# Design review: an antibody Fv against a Bdellovibrionales ferredoxin-type protein

The target was a 2Fe-2S ferredoxin-type domain-containing protein from unclassified Bdellovibrionales.

Target sequence: MPDKLHKIKILPLNKEIWIDEITDVREALLKEGIKLKSICGGYSQCGMCKVKIIEGKEFISEIKFLEKGLLGNVFHITKERLSCQLYIKGDITIEIPNN

Starting Fv, numbered sequentially along each chain: VH: QVQLTESGPGLVAPSQSLSITCTVSGFDLELSDVHWVRQPPGKGLEWLVVIEVANKKAYNSALKSRLSISKDNSKSQVFLKMNSLQTDDTAMYYCAREGEDFYWGQGTTLTVSS VL: DIELTQSPATLSVTPGDSVSLSCRASQSINNRLHWYQQKSHESPRLLIKYASTSLSGIPSRFSGSGSGTDFTLSINSVETEDFGMYFCQQSYSYPWTFGGGTKLEIK

Here is the predicted structure of the unmutated complex.
């Protein structure tokens, strides 16, 4: 049942990867060898797997209570999400912060 | 706007199984987590289970052996099943959507009685 | 499981009084404590998220404070529409848990 694949365009790398709807974005990035800071293993405990949504916000999963607690109320302005909590149902563009 | 509506059998005999459906609108079930919470008459709230976007699930530890949850994104429905019902399972059952805020359904009453 | 203990169980007050409701967690939950109001025959309504952040449309007389294990919901100058049940809930870890509630009733 791996049905739909969606494109993630990754800035500043300008790399494109494909992800299904049941894999979180952090896992997809790691499978492609793209480095992210992550201490908590993807359970949204530490806030280290941040990405910024550039395009496609209508296709991303809703922010969760735990995720919002780590990101803060300003996530609407920063456009940041925890990639370990991020699922998509359409094509998106994200920006990964530099080291 | 966000709406959640629970529908269930109302009255069930002890030892039987409960099936409750949560029908949702105003948000995309594929992109949101849905929780079940119950409230016995005159008592407080008890969290039961969550089904998350990728079908990940977490359960109230005391009830885990009796609970199951599933969803059908195309029908915008979430299904709660509870086995081996007892009279103390009598409660109002709510589904709720987790997003930036927490949106509750109206609830549906389950009475477990012979 | 993280236990939340609310006190007092009942507050009987006259409109215009100011009150404080307590919620104590069995372990530190940082700021992941939320407050709900539930009036008779209604679903719970979220008032305060993350200990102290009021939702849009919530009267300014409601405020939350605390972190770690001890949390307080304050209502300055209680109005007749405020009577009902108040619950705290933690989202620090699964299973999510609720406090037993505080009933705010007219004296």
């Amino acid at each position: 049942m791996p049905d739909k694949l969606h494109k993630i365009k990754i800035l500043p790398l300008n790399k494109e990867i494909w992800i299904d709807e049941i894999t979180d974005v952090r896992e997809a990035l790691l499978k492609e060898g793209i480095k992210l800071k992550s201490i908590c293993g993807g359970y949204s405990q530490c806030g280290m797997c941040k990405v910024k949504i550039i395009e496609g916000k209508e296709f991303i999963s809703e922010i969760k209570f735990l995720e919002k607690g780590l990101l803060g109320n300003v996530f609407h302005i920063t456009k940041e999400r925890l990639s370990c909590q991020l699922y998509i149902k359409g094509d998106i563009t994200i920006e990964i912060p530099n080291n | 706007q966000v709406q959640l509506t629970e529908s269930g059998p109302g009255l069930v005999a002890p030892s039987q199984s409960l099936s409750i459906t949560c029908t949702v609108s105003g948000f995309d079930l594929e992109l949101s987590d849905v929780h079940w919470v119950r409230q016995p008459p005159g008592k407080g709230l008890e969290w039961l289970v969550v089904i998350e976007v990728a079908n990940k699930k977490a359960y109230n530890s005391a009830l885990k052996s009796r609970l199951s949850i599933s969803k059908d994104n195309s029908k915008s429905q979430v299904f709660l099943k509870m086995n081996s019902l007892q009279t103390d399972d009598t409660a109002m059952y709510y589904c709720a959507r987790e997003g930036e805020d927490f949106y509750w359904g109206q609830g549906t009453t389950l009475t477990v009685s012979s | 499981d993280i236990e939340l203990t609310q006190s007092p169980a009942t507050l009987s007050v006259t409109p215009g009084d100011s009150v404080s409701l307590s919620c104590r967690a069995s372990q530190s939950i940082n700021n992941r404590l939320h407050w709900y109001q539930q009036k008779s025959h209604e679903s719970p309504r979220l008032l305060i998220k993350y200990a102290s952040t009021s939702l849009s449309g919530i009267p300014s007389r409601f405020s939350g404070s605390g972190s770690g294990t001890d949390f307080t919901l304050s209502i300055n100058s209680v109005e007749t529409e405020d009577f009902g049940m108040y619950f705290c809930q933690q989202s620090y870890s699964y299973p999510w848990t609720f406090g037993g509630g505080t009933k705010l009733e007219i004296k």

All structures and binding effects described here were computed, not measured.

## Heavy L31I and S32V

Heavy Leu31, in CDR-H1, lay against target Phe59, Ile60, Ser61 and Lys89 and shared a backbone hydrogen bond with target Glu62, which heavy Ser32 only grazed. With both replaced, predicted affinity fell far below that of the parent, the starting design. The candidate could not be placed reliably on the target. Adjacent beta-branched side chains may have distorted the loop, but their effects were not separable.

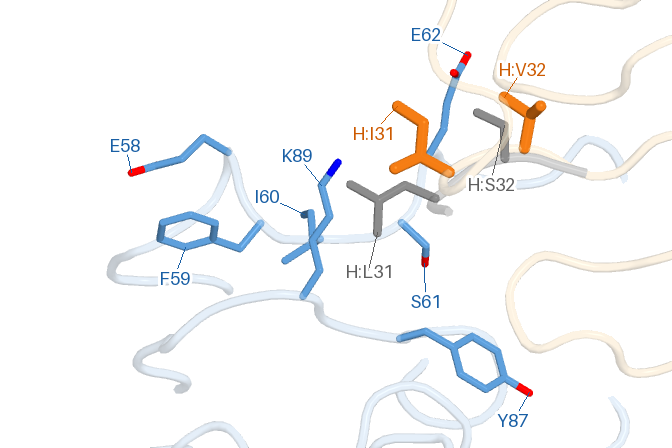
Heavy L31I and S32V near target Phe59, Ile60, Ser61 and Glu62, with old side chains gray, new ones orange and target residues blue. The close-ups each come from a single predicted structure, whose polar contacts are dashed; the text counts only contacts that most of the models share.

## Heavy E100W

In CDR-H3, heavy Glu100 formed a salt bridge with target Lys68, hydrogen-bonded to target His76 and rested against target Phe75. The modelled interface deteriorated severely with tryptophan, leaving no dependable binding geometry. An indole cannot replace the charge pair and may also have been too bulky.

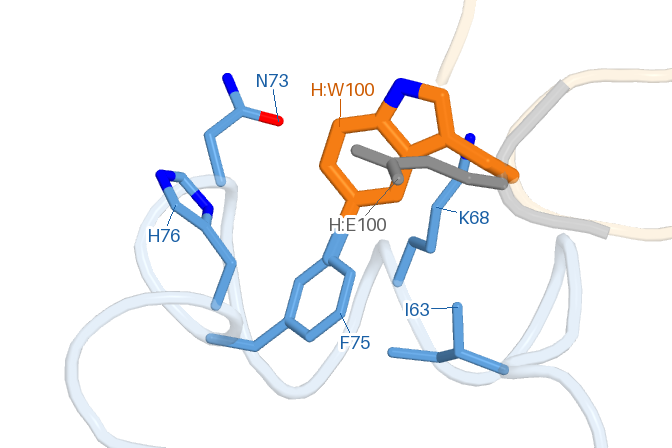
Heavy E100W beside target Lys68, Phe75 and His76.

## Light R32K and Y94D

Light Arg32, in CDR-L1, leaned on target Leu70, while light Tyr94, in CDR-L3, just reached target Lys64. Predicted affinity fell, and the candidate's placement was uncertain. Lysine preserved the positive charge and aspartate traded a ring for an acid, but the contacts did not reveal which substitution was responsible.

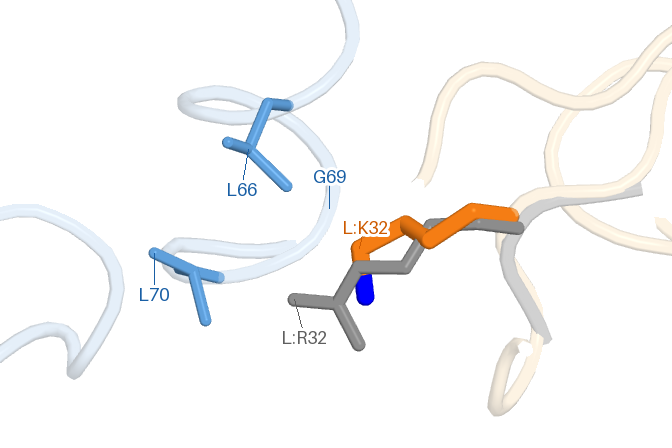
Light R32K near target Leu66, Gly69 and Leu70.

## Heavy G99K and E100K

Lysines replaced heavy Gly99, which skimmed target Glu62, Ile63 and Phe65, and heavy Glu100, the partner of target Lys68. A large fall in predicted affinity followed, with no trustworthy pose. Repulsion from target Lys68 was a plausible cause, as was crowding at heavy position 99.

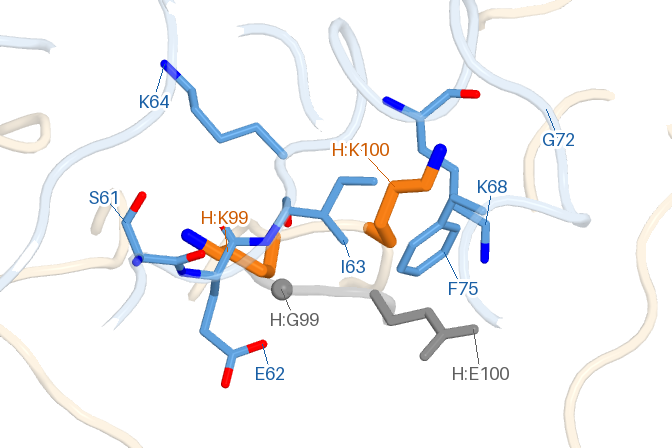
Heavy G99K and E100K laid onto the parent's pose, near target Glu62, Ile63 and Lys68.

## Heavy R97E

Heavy Arg97, at the base of CDR-H3, lay against target Glu62 in a salt bridge. When its charge was reversed, the modelled interface deteriorated sharply. No reliable pose emerged, probably because an attractive pair had become two acids facing each other.

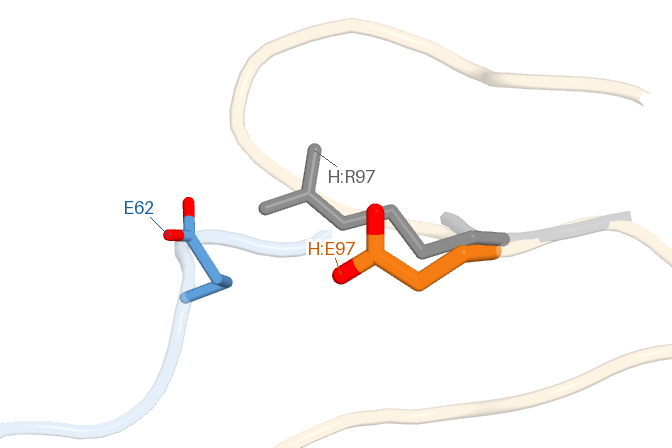
Heavy R97E laid onto the parent's pose, beside target Glu62.

## Heavy L31V

This substitution shortened heavy Leu31 where it met target Phe59, Ile60, Ser61 and Lys89, leaving heavy Ser32 intact. Predicted affinity fell steeply, and the complex could not be modelled with confidence. Valine is also hydrophobic, so the site appeared to depend on leucine's particular reach and shape.

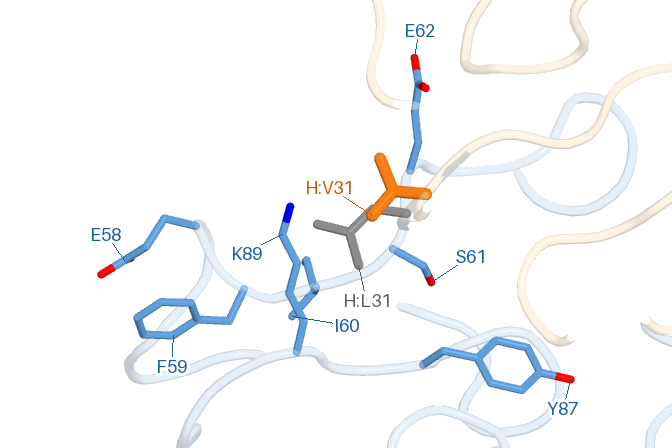
Heavy L31V among target Phe59, Ile60, Ser61 and Lys89.

## Heavy E98N

Heavy Glu98, in CDR-H3, ran alongside target Lys64 and Phe65 and hydrogen-bonded to the latter's backbone. With asparagine, the modelled interface deteriorated greatly. New contacts could not be assigned, but the shorter, neutral side chain may have fallen short of that backbone.

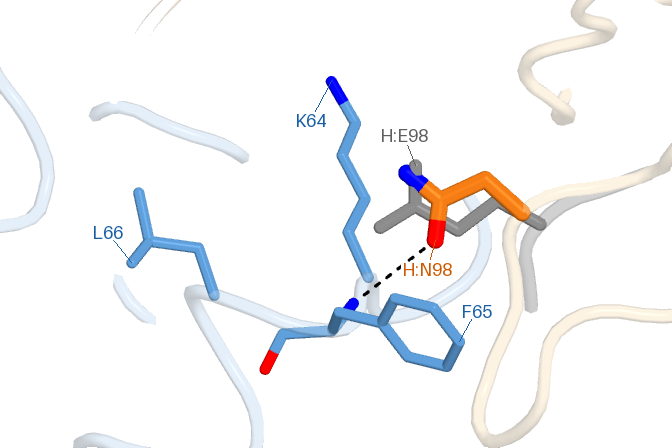
Heavy E98N next to target Lys64, Phe65 and Leu66.

## Heavy G99Y

Tyrosine replaced heavy Gly99, which had only glancing contact with target Glu62, Ile63 and Phe65. Predicted affinity fell by a wide margin. The pose was unresolved, possibly because the ring did not fit or the loop could not keep its shape. Sparse contact at a glycine need not mean ample room.

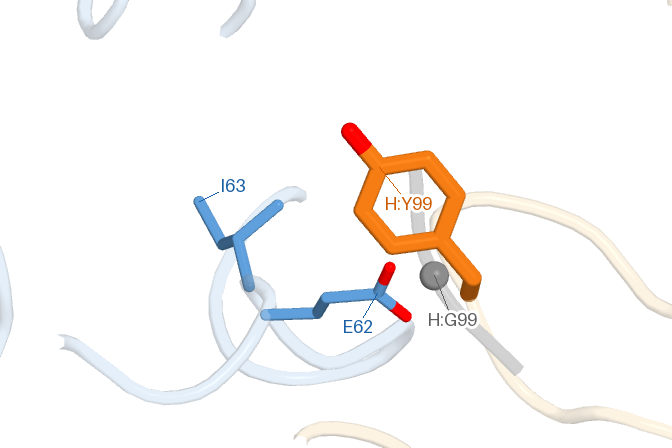
Heavy G99Y near target Glu62 and Ile63.

## Light R32E

This candidate reversed the charge of light Arg32, which had rested on target Leu70. Predicted affinity rose substantially, and the candidate became the parent. Light Glu32 lay against target Leu66 and formed no salt bridge, so direct contacts did not readily explain the gain. An acid may have better suited a target face bearing Lys64 and Lys68.

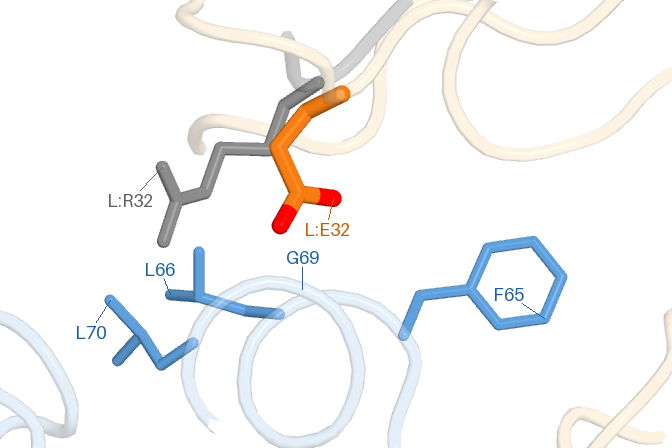
Light R32E with target Phe65, Leu66, Gly69 and Leu70.

## Heavy D33S and G99T

Heavy Asp33, in CDR-H1, held target Lys64 in a salt bridge, while heavy Gly99 still only brushed target Glu62, Ile63 and Phe65. The modelled interface improved, and both substitutions were carried forward.

Heavy Ser33 scarcely reached target Lys64, but heavy Thr99 hydrogen-bonded to the backbone of target Ile63. Heavy Ser32 also gained a hydrogen bond to target Glu62, and heavy Glu30 settled against target Lys89. These gains apparently outweighed the lost salt bridge. Threonine may have been small enough to fit where tyrosine was not, although neither substitution could be credited alone.

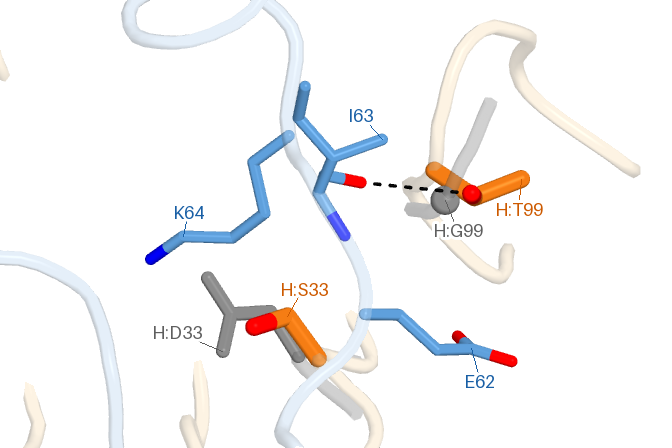
Heavy D33S and G99T around target Glu62, Ile63 and Lys64.

## Heavy A54F and R97K

Heavy Ala54, in CDR-H2, sat against target Ile22 and Tyr87, and heavy Arg97 paired with target Glu62. Relative to the new parent, predicted affinity fell sharply.

Heavy Lys97 kept the salt bridge, while heavy Phe54 touched target Glu21 and Tyr87. Elsewhere, heavy Thr99 lost its bond to target Ile63, heavy Glu100 its salt bridge with target Lys68, and heavy Glu30 its packing against target Lys89. Either the larger ring or the shorter base may have shifted the loops.

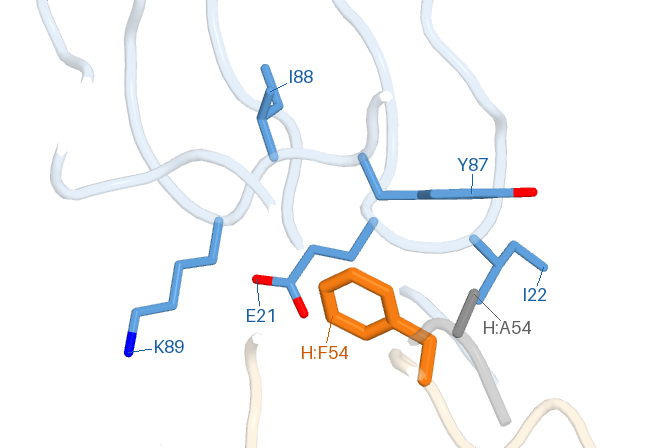
Heavy A54F near target Glu21, Ile22 and Tyr87.

## Heavy E98M and light Y50G

Heavy Glu98 and light Tyr50 both hydrogen-bonded to the backbone of target Phe65, and the tyrosine, in CDR-L2, also covered target Phe65, Lys68 and Gly69. Replacing them made the modelled interface deteriorate badly.

Heavy Met98 had no consistent contact, and light Gly50 only grazed target Phe65. Heavy Thr99 switched its hydrogen bond from target Ile63 to Glu62, and light Glu32 met target Phe65. These adjustments probably could not offset the bonds and aromatic surface removed.

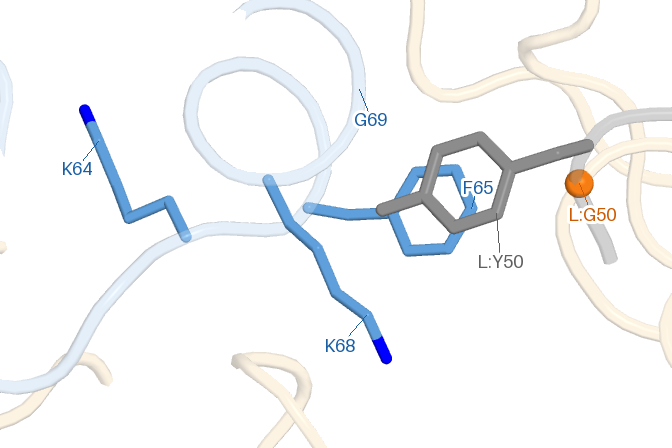
Light Y50G beside target Phe65, Lys68 and Gly69.

## Heavy T99G and light E32G

Glycines replaced heavy Thr99, bonded to the backbone of target Ile63, and light Glu32, which in this parent lightly touched target Phe65, Leu66 and Gly69. Predicted affinity fell. Heavy Gly99 made only faint contacts and light Gly32 none that persisted. Heavy Glu30 also let go of target Lys89, and heavy Leu31 of target Phe59. The lost bond, the lost charge or added flexibility could each have contributed.

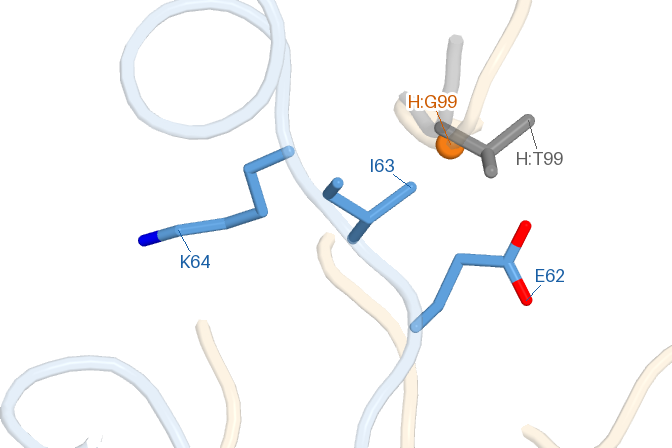
Heavy T99G alongside target Glu62, Ile63 and Lys64.

## Heavy D28F

Heavy Asp28, in CDR-H1, formed a salt bridge with target Lys89. The modelled interface deteriorated markedly with phenylalanine there. The ring hardly met the lysine, while heavy Val53 lost its packing against target Ser61 and heavy Glu98 against target Phe65. Although heavy Glu30 no longer sat near the like-charged target Glu21, the salt bridge seemed to matter more, perhaps as an anchor for the loop.

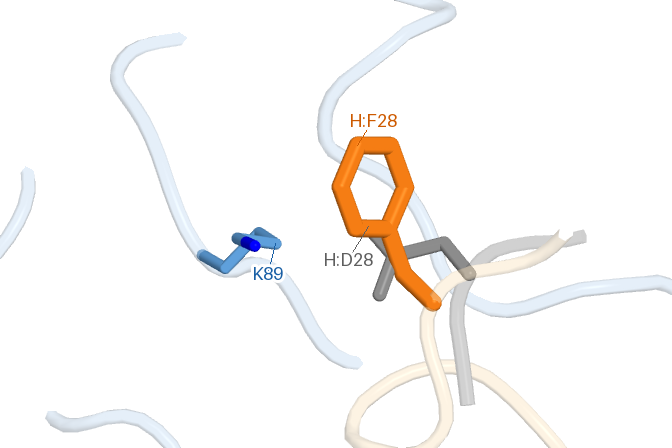
Heavy D28F beside target Lys89.

## Heavy S32H and K56F

In the parent, heavy Ser32 hydrogen-bonded to target Glu62, and heavy Lys56, in CDR-H2, lay along target Tyr87. Predicted affinity fell heavily, and no credible pose was found. Either ring might have been hard to accommodate, one replacing a small polar group and the other a flexible chain.

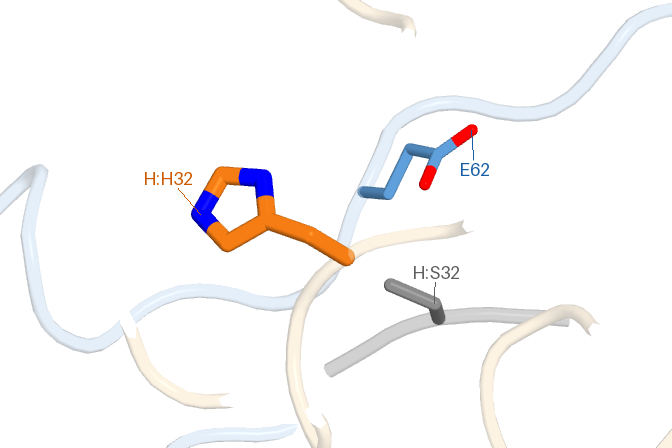
Heavy S32H next to target Glu62.

## Heavy L31Y and K56R

This candidate enlarged both heavy Leu31, seated against target Phe59, Ile60, Ser61 and Lys89, and heavy Lys56, beside target Tyr87. The result was a severe deterioration of the modelled interface, with the placement left in doubt. Tyrosine may have overfilled the leucine's site, though an effect of the arginine could not be excluded.

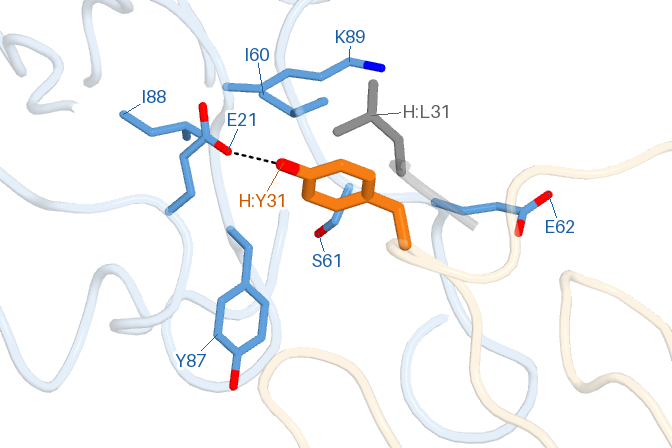
Heavy L31Y among target Ile60, Ser61, Tyr87 and Lys89.

## Heavy L31V and A54I

Heavy Leu31 was again shortened at the target's Phe59 to Ser61 stretch, while heavy Ala54, touching target Ile22 and Tyr87, was enlarged. Predicted affinity fell far below the parent's, and the new contacts were indeterminate. Valine had already been damaging alone in the starting design, and extra bulk in CDR-H2 evidently did not compensate.

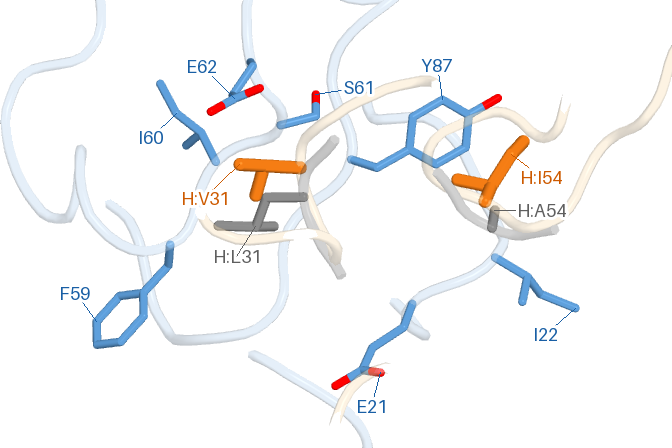
Heavy L31V and A54I laid onto the parent's pose, near target Ile22, Phe59, Ser61 and Tyr87.

## Light T53E and W96Y

Light Thr53, in CDR-L2, had no lasting contact with the target, whereas light Trp96, in CDR-L3, pressed against target Phe65. Predicted affinity rose, and both substitutions were kept.

Light Glu53 formed a salt bridge with target Lys68 and a hydrogen bond to target Asn73, while light Tyr96 maintained the aromatic contact. Target Lys68 gave up its salt bridge with heavy Glu100 but was no longer close to the like-charged light Lys49. Heavy Thr99 now rested on target Glu62 and exchanged its bond to target Ile63 for a backbone-to-backbone bond with target Phe65. Better charge matching around target Lys68 was a likely contributor, though neither substitution was tested alone.

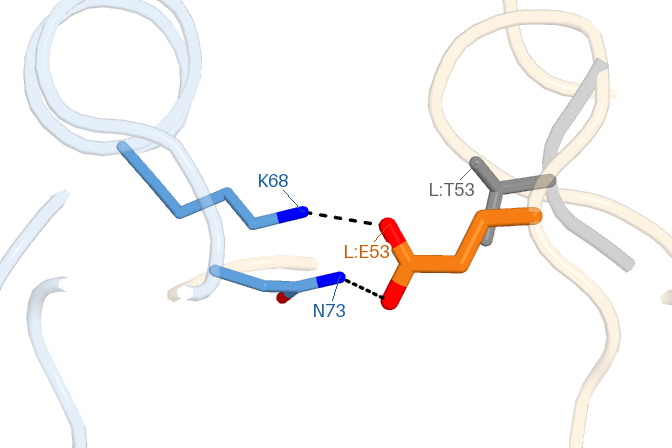
Light T53E with target Lys68 and Asn73.

## Heavy D33S and G99T with light R32E, T53E and W96Y

The best design carried these five substitutions. Its predicted affinity was far above that of the starting design, and its interface was modelled with confidence.

Final sequence: VH: QVQLTESGPGLVAPSQSLSITCTVSGFDLELSSVHWVRQPPGKGLEWLVVIEVANKKAYNSALKSRLSISKDNSKSQVFLKMNSLQTDDTAMYYCARETEDFYWGQGTTLTVSS VL: DIELTQSPATLSVTPGDSVSLSCRASQSINNELHWYQQKSHESPRLLIKYASESLSGIPSRFSGSGSGTDFTLSINSVETEDFGMYFCQQSYSYPYTFGGGTKLEIK

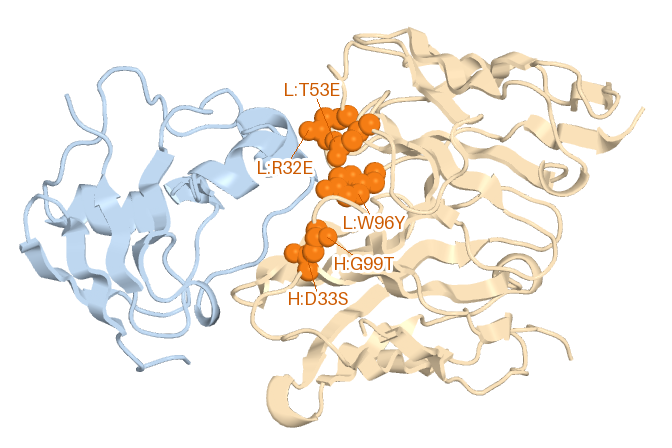
The whole final complex, with the target pale blue, the binder pale orange and side chains that differ from the start as orange spheres.

## What the predictions favored

The modelled interface centered on target Phe65, surrounded by heavy Glu98 and Phe102 and light His34, Tyr50, Ser91 and Tyr96. The predictions favored keeping heavy Glu98, and probably light Tyr50, to bond with its backbone. Either tryptophan or tyrosine supplied the contact at light position 96.

Around this core they favored complementary charges: heavy Asp28 for target Lys89, heavy Arg97 for target Glu62, and acids at heavy position 100 and probably light position 53 near target Lys68. Glutamate at light position 32 was the only gain isolated to one substitution. Not every salt bridge was needed, since heavy Asp33 was replaced in an improved candidate and heavy Glu52 still paired with target Lys64 in the final design.

Shape mattered at heavy position 31, where every candidate lacking leucine fared far worse. Heavy position 99 appeared to suit a small residue able to hydrogen-bond. Compact side chains also looked safer at heavy positions 32 and 54, although that evidence came only from paired substitutions. Overall, the predictions argued against adding large rings to the heavy-chain contact loops and against removing or reversing the charges at heavy positions 28, 97, 98 and 100.